Mutations in a minibinder against the PPIase domain of trigger factor

A loop tyrosine, flanked by an aspartate and a proline, marked the binding site on the target, the FKBP-type PPIase domain of Dichelobacter nodosus trigger factor. Nearby lay a hydrophobic patch of phenylalanine, methionine and leucine side chains, which a 91-residue minibinder faced mainly with its second helix. All structures and changes in binding were computed predictions, not measurements.

Target sequence: GDRLTLDFIGTLNGEPFEGGKGEDFCFNLGSGQMLPDFERGLQGMKAGEEKSFDVQFPEDYPSENLAGKTAQFAATLKKVEAMILP

Starting binder: SEEEKRFARAVRDYMLDELDKAISYLEGLLRKYDSKRLKRVYRRLKAFAVYVRFYAASPTNVEDVVRVFKMFEKFMEEVKEDIEKFYEENN

Folding the sequences together gives this model.
């Protein structure tokens, strides 16, 4: 999958939460490293695009504040690096 | 400071490497065994790795990294204990 670079802010009931803000965050889309809803929300985004989407946190997430909850993420995609293999 | 950021990244990378190794180990066991205990451990490992990745997206200071690392150490002991219980149940 593509390698994405993005900024994001997560909120729970409209309030930012600790660990919910990222700047120049990089990961490979489709890697399974992040939550499914987070990766799904970023599918199809283009560089320069802003998007908001919901992310369901698993019940066994280490943060009690977020475990089992649905948070809203606002993401700004800064860079998409496509992996094109022969 | 730059030195503090380097330290925080090194600790994060260490935790993620250890979590990835544990995740890979569990994936190997889950290909061989149908175990609710191992499935729970696997879910917890993946959730903790996500937590570390989100937290590392905005590393703020050494105190926050130390706090997460203490959580990590306790968590990995729990994982070790659960894996040991799995082996006891399958003997």
């Amino acid at each position: 999958g593509d390698r994405l670079t993005l900024d994001f802010i997560g909120t729970l009931n409209g309030e930012p939460f600790e660990g919910g803000k990222g700047e120049d965050f990089c990961f490979n889309l489709g890697s399974g490293q992040m939550l499914p809803d987070f990766e799904r929300g970023l599918q199809g985004m283009k560089a320069g695009e802003e998007k908001s989407f919901d992310v369901q946190f698993p019940e066994d997430y280490p943060s009690e504040n977020l475990a089992g909850k649905t948070a809203q993420f606002a993401a700004t995609l800064k860079k998409v690096e496509a992996m094109i293999l022969p | 400071s730059e030195e503090e950021k380097r330290f925080a990244r090194a600790v994060r990378d260490y935790m993620l490497d250890e979590l990835d190794k544990a995740i890979s180990y569990l994936e190997g066991l889950l290909r061989k065994y149908d175990s609710k205990r191992l499935k729970r451990v696997y879910r917890r490992l993946k959730a903790f790795a996500v937590y570390v990745r989100f937290y590392a997206a905005s590393p703020t200071n050494v105190e926050d990294v130390v706090r997460v690392f203490k959580m990590f150490e306790k968590f990995m002991e729990e994982v070790k204990e659960d894996i040991e219980k799995f082996y006891e149940e399958n003997n």

Each trial mutated the reference, meaning the best design so far, and was compared with it.

Trial 1. Binder Glu77, on helix 3 and without stable target contact, was changed to Lys. The predicted outcome for engagement of the target was no change. Lys77 also made no lasting contact, which probably explained why the charge reversal was tolerated. The starting design remained the reference.

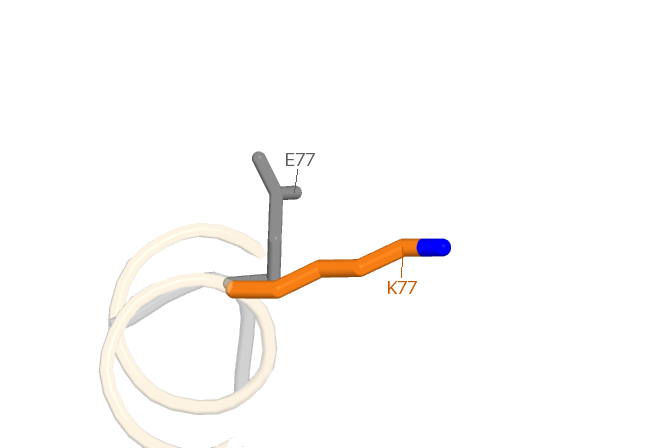
Glu77 to Lys, with the old side chain gray and the new one orange; target residues, blue in close-ups, were too distant to draw. These views use one predicted model apiece and draw its polar contacts as dashes; the text goes by what most predictions agree on, which may be fewer bonds.

Trial 2. Ala57, in the binder loop after helix 2, rested against target Phe8 and Phe25 and was mutated to Phe. When assessed, the binder was predicted to perform like the reference, which was retained. The new ring contacted only Phe25, so its added bulk apparently brought no net benefit.

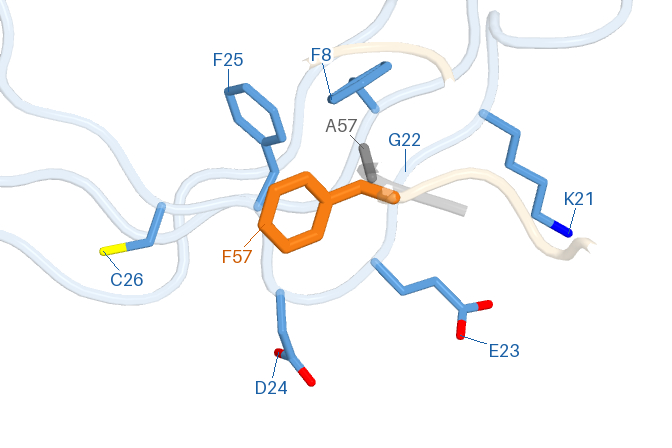
Ala57 to Phe, with target Phe8, Phe25 and neighbouring residues.

Trial 3. The same binder residue, Ala57, beside target Phe8 and Phe25, was changed to Val. Against the target, the variant was modelled as on par with the reference and was not kept. Valine likewise touched only Phe25, suggesting a position that accepted larger hydrophobic groups without rewarding them.

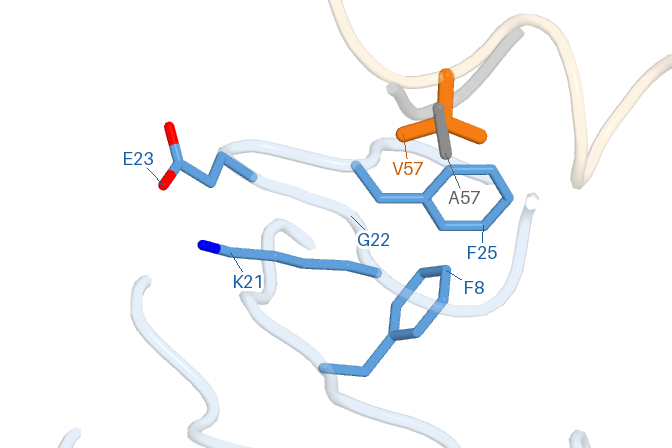
Ala57 to Val, with target Phe8, Glu23 and Phe25.

Trial 4. Two helix 2 mutations were combined, Tyr51 to Arg and Phe54 to Tyr. Tyr51 had lain against target Tyr61 and Pro62, and Phe54 among target Phe8, Met34, Leu35, Phe38, Phe57 and Phe73. The binder carrying both fell far below the reference in predicted binding and was set aside. It could not be placed reliably on the target. A charge or a hydroxyl may have been costly against these largely nonpolar surfaces, but the two effects could not be separated.

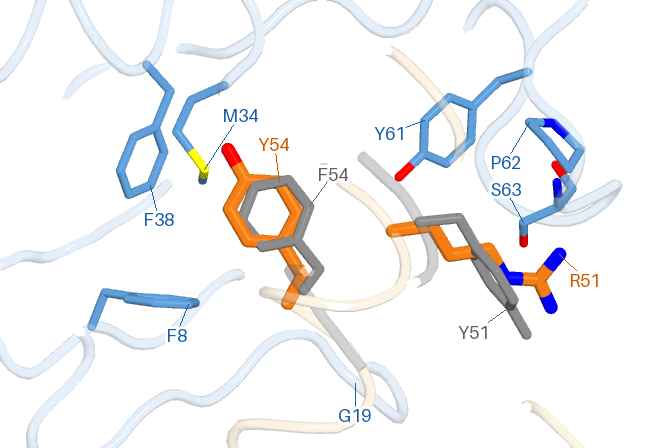
Tyr51 to Arg and Phe54 to Tyr, with target Phe8, Met34, Phe38, Tyr61 and Pro62.

Trial 5. Tyr55 to Phe, on helix 2, was paired with Asp64 to Thr, on helix 3. Tyr55 had touched and hydrogen-bonded to target Glu18, while Asp64 had held a like charge near it. Once both mutations were made, the predicted interaction was strengthened, and the variant became the reference. Phe55 still lay against Glu18, without the hydrogen bond, and Thr64 only grazed it. Relief of charge repulsion was a plausible cause, although neither mutation was tested alone.

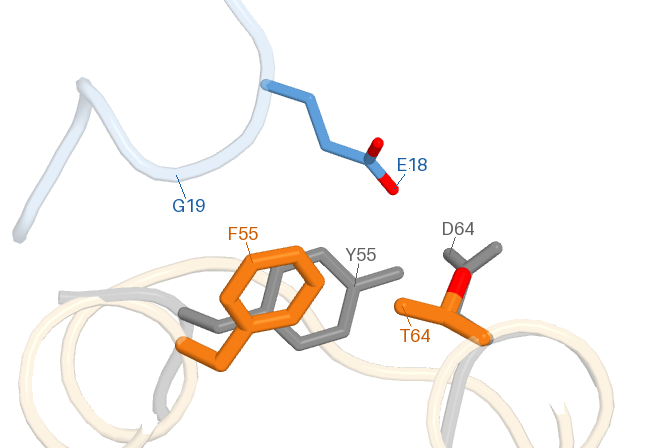
Tyr55 to Phe and Asp64 to Thr, with target Glu18 and Gly19.

Trial 6. Binder Arg43, on helix 2, formed a salt bridge with target Asp60 and was mutated to Ile. The computed outcome was a loss of binding, so arginine stayed. Ile43 scarcely reached Asp60. A hydrogen bond appeared between binder Thr64 and target Glu18, but apparently did not make up for the missing charge pair.

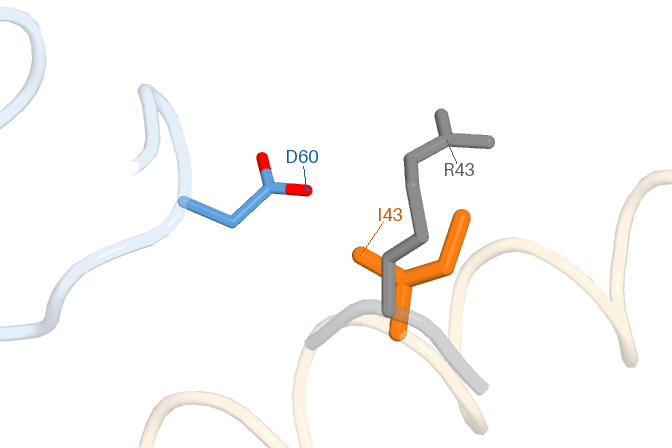
Arg43 to Ile, with target Asp60.

Trial 7. Binder Ala56, at the end of helix 2 and with no persistent target contact, was changed to Phe. On assessment, the binder was predicted to outperform the reference, and replaced it. Phe56 made no stable contact either, but binder Phe55 now met target Gly19, and binder Ser58 met target Gly22 and Glu23. The ring may have acted indirectly, by adjusting how the helix end and adjoining loop sat.

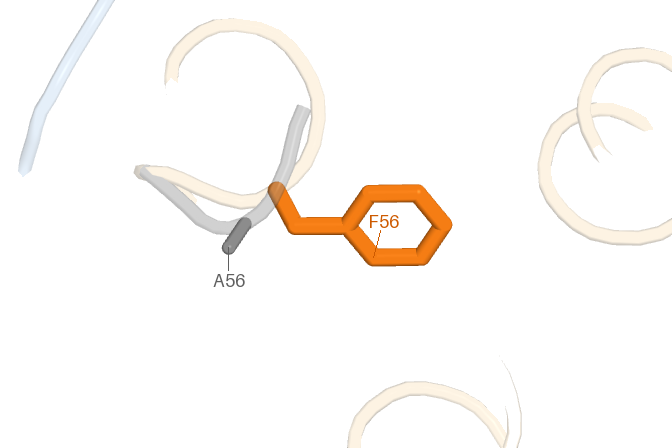
Ala56 to Phe, with no target residue near enough to draw.

Trial 8. Binder Phe54, seated in the target's hydrophobic patch, was mutated to Val. The variant was predicted to perform far worse against the target than the reference and was dropped. Val54 only brushed target Gly19, Gly20, Met34 and Tyr61, and binder Ser58 lost its packing against target Gly22 and Glu23. Valine was probably too short to fill the space left by the ring.

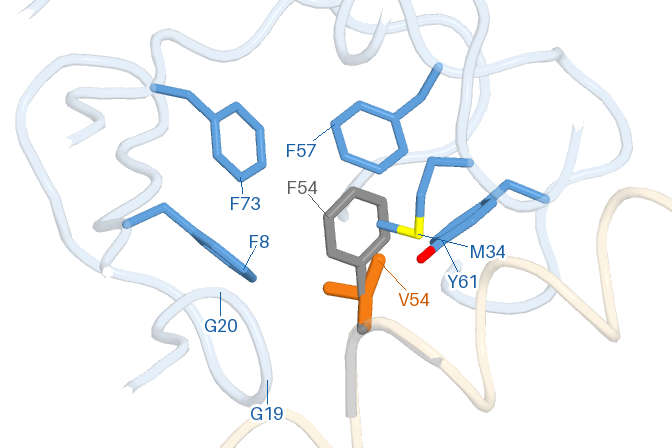
Phe54 to Val, with target Phe8, Met34, Phe57, Tyr61 and Phe73.

Trial 9. Val50 to Trp, on helix 2, accompanied Met71 to Gly, on helix 3. Val50 had contacted target Met34, Leu35 and Tyr61, whereas Met71 had just skimmed target Pro62. This binder underperformed the reference in modelled binding and was not retained. Trp50 hydrogen-bonded to the target backbone at Gly32 and Met34 and lay against Met34, Leu35, Pro36 and Pro58, but binder Arg53, Phe54 and Ser58 each lost an interaction. The bulky indole may have displaced its neighbours, or glycine may have destabilized helix 3.

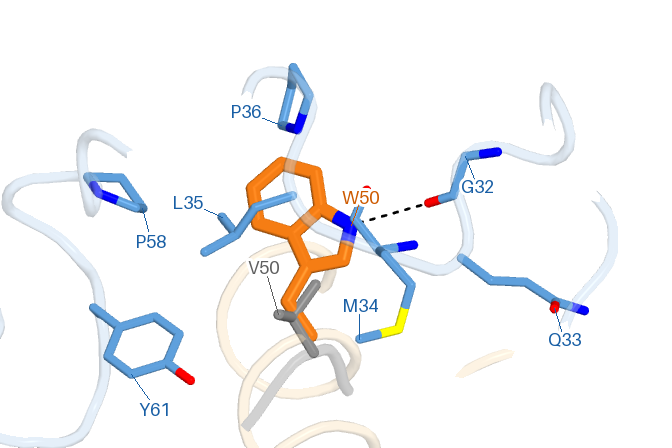
Val50 to Trp, with target Gly32, Met34, Leu35, Pro36, Pro58 and Tyr61.

Trial 10. Binder Phe54, which touched target Met34, Leu35 and the surrounding phenylalanines, was changed to Pro. With this mutation, the predicted interaction was severely undermined, and the reference stood. No dependable bound arrangement emerged. Proline both removed the aromatic ring and, lacking a backbone amide hydrogen, probably disturbed helix 2.

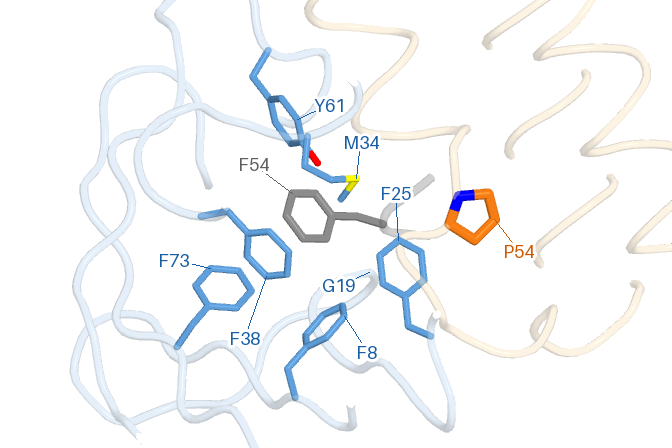
Phe54 to Pro, laid onto the earlier design's pose, with target Phe8, Phe25, Met34, Phe38 and Phe73.

Trial 11. Binder Phe48, on helix 2, leaned on target Pro62 and was mutated to Ile. The expected result for target engagement was a loss, and phenylalanine was kept. Ile48 made only marginal contact with Pro62, and binder Ala47 no longer met target Asp60. Aromatic faces pair well with proline rings, an arrangement that isoleucine presumably could not reproduce.

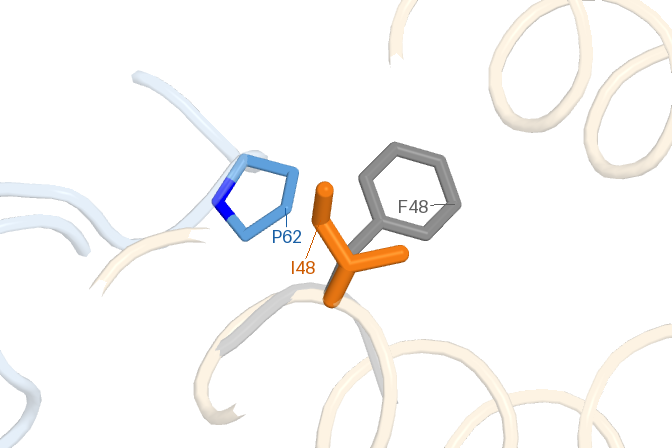
Phe48 to Ile, with target Pro62.

Trial 12. Binder Phe54, in the target's hydrophobic patch, was changed to Gln. The binder was predicted to underperform the reference by a wide margin and was discarded. Gln54 retained only target Met34. Binder Tyr51 gained contact with target Ser63, but binder Val50, Arg53 and Ser58 all lost interactions. A polar amide was probably a poor match for this nonpolar surface.

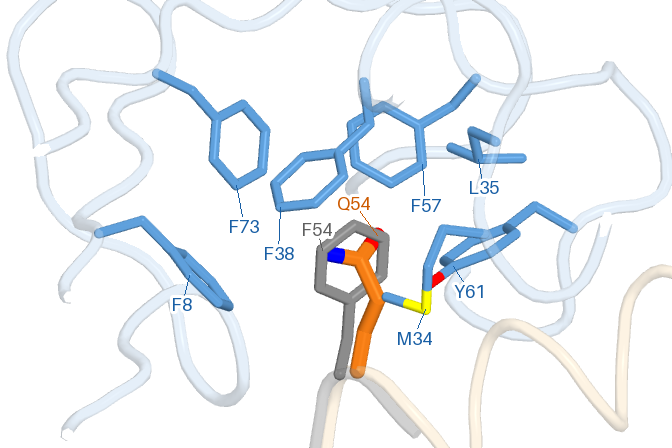
Phe54 to Gln, with target Phe8, Met34, Leu35, Phe38, Phe57 and Phe73.

Trial 13. Binder Phe55, lying against target Glu18 and Gly19, was mutated to Met. Against the target, the variant was computed to perform better than the reference and was carried forward. Met55 contacted only Glu18, so the contacts did not explain the gain. A flexible side chain may have fitted this target loop more easily than a ring.

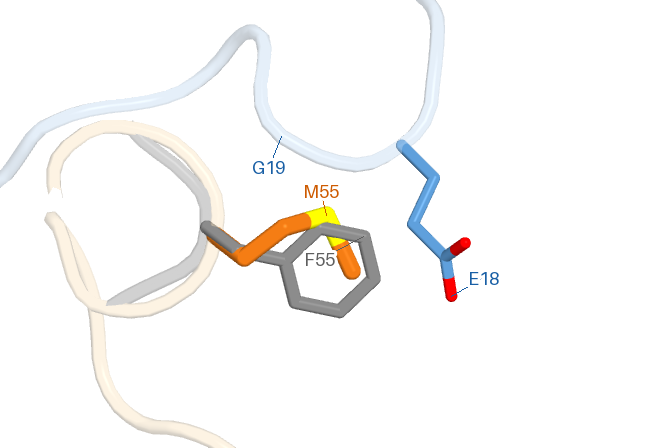
Phe55 to Met, with target Glu18 and Gly19.

Trial 14. Binder Ala47, on helix 2 against target Asp60, was changed to Leu. The resulting binder matched the reference in predicted binding and was not adopted. Leu47 kept Asp60 and reached target Pro58, and binder Tyr51 met target Ser63. However, binder Arg44 and Val50 parted from target Asp60 and Tyr61, respectively, so gains and losses may have cancelled.

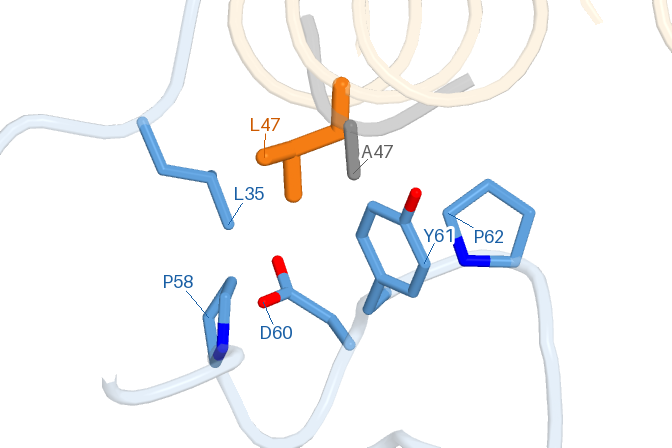
Ala47 to Leu, with target Pro58, Asp60 and Tyr61.

Trial 15. Binder Ser58 was mutated to Tyr. This loop serine had hydrogen-bonded to the backbone of target Lys21 and touched Gly22 and Glu23. After the mutation, the modelled interaction was preserved, leaving the reference unchanged. Tyr58 lay along the same residues without the hydrogen bond, and binder Pro59 lost contact with target Glu23. Packing by the ring may have offset those losses.

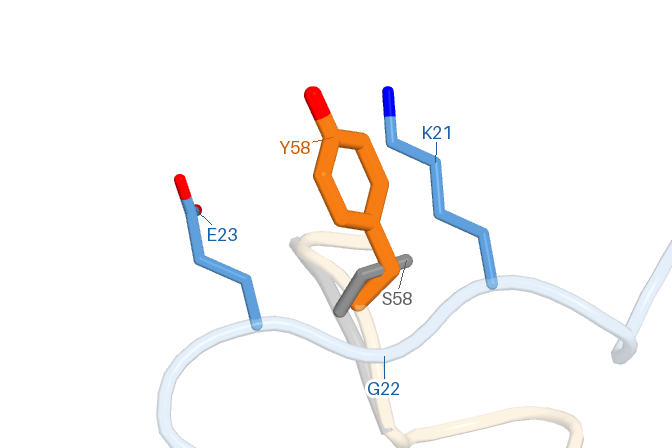
Ser58 to Tyr, with target Lys21, Gly22 and Glu23.

Trial 16. Binder Tyr51, resting on target Tyr61 and Pro62, was changed to Ile. The predicted outcome was a large loss of binding, and tyrosine was retained. Ile51 still touched both partners, but binder Ala47 shifted its contacts from target Asp60 to Tyr61 and Pro62. Binder Arg44 also lost Asp60, and binder Phe54 lost target Leu35. The smaller, branched side chain may have let the helix settle into a less favourable position.

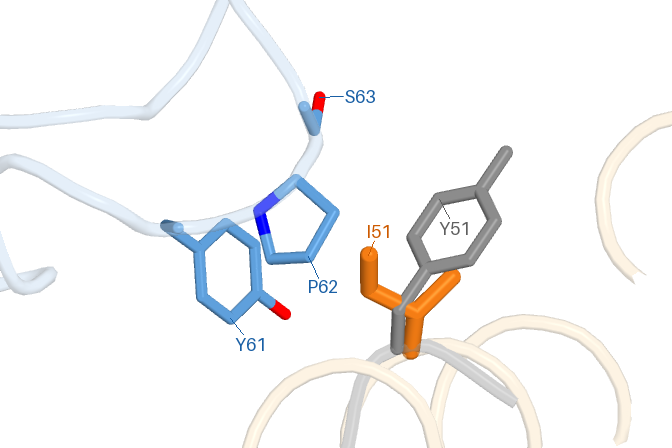
Tyr51 to Ile, with target Tyr61, Pro62 and Ser63.

The best design overall came from trial 13 and differed from the start by Tyr55 to Met, Ala56 to Phe and Asp64 to Thr. Its predicted binding was far better than that of the start, and its interface was modelled with confidence.

Final binder: SEEEKRFARAVRDYMLDELDKAISYLEGLLRKYDSKRLKRVYRRLKAFAVYVRFMFASPTNVETVVRVFKMFEKFMEEVKEDIEKFYEENN

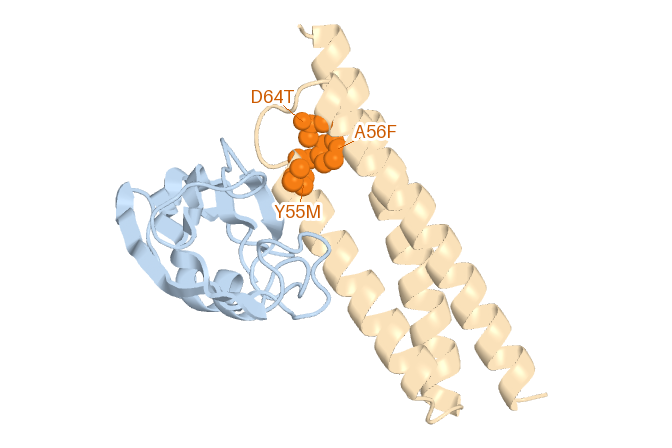
The final complex, with the target pale blue, the binder pale orange and the side chains that differed from the start as orange spheres.

Overall, the predictions favoured a binder with Phe54 in the target's hydrophobic patch, where Val, Pro and Gln each caused large losses. Along the target loop from Asp60 to Pro62, they favoured aromatic rings at binder positions 48 and 51 and a salt-bridging Arg43, with isoleucine a poorer choice at each. Compact Val50 sat between the patch and this loop, although tryptophan there was tested only alongside a helix glycine.

Near target Glu18, the preferred binder combined Met55 with neutral Thr64 and kept the salt bridge from Arg67, which suggested avoiding acidic side chains there. Binder Phe56 was favoured despite lacking stable target contact, whereas larger side chains at binder positions 47, 57 and 58 brought no predicted gain.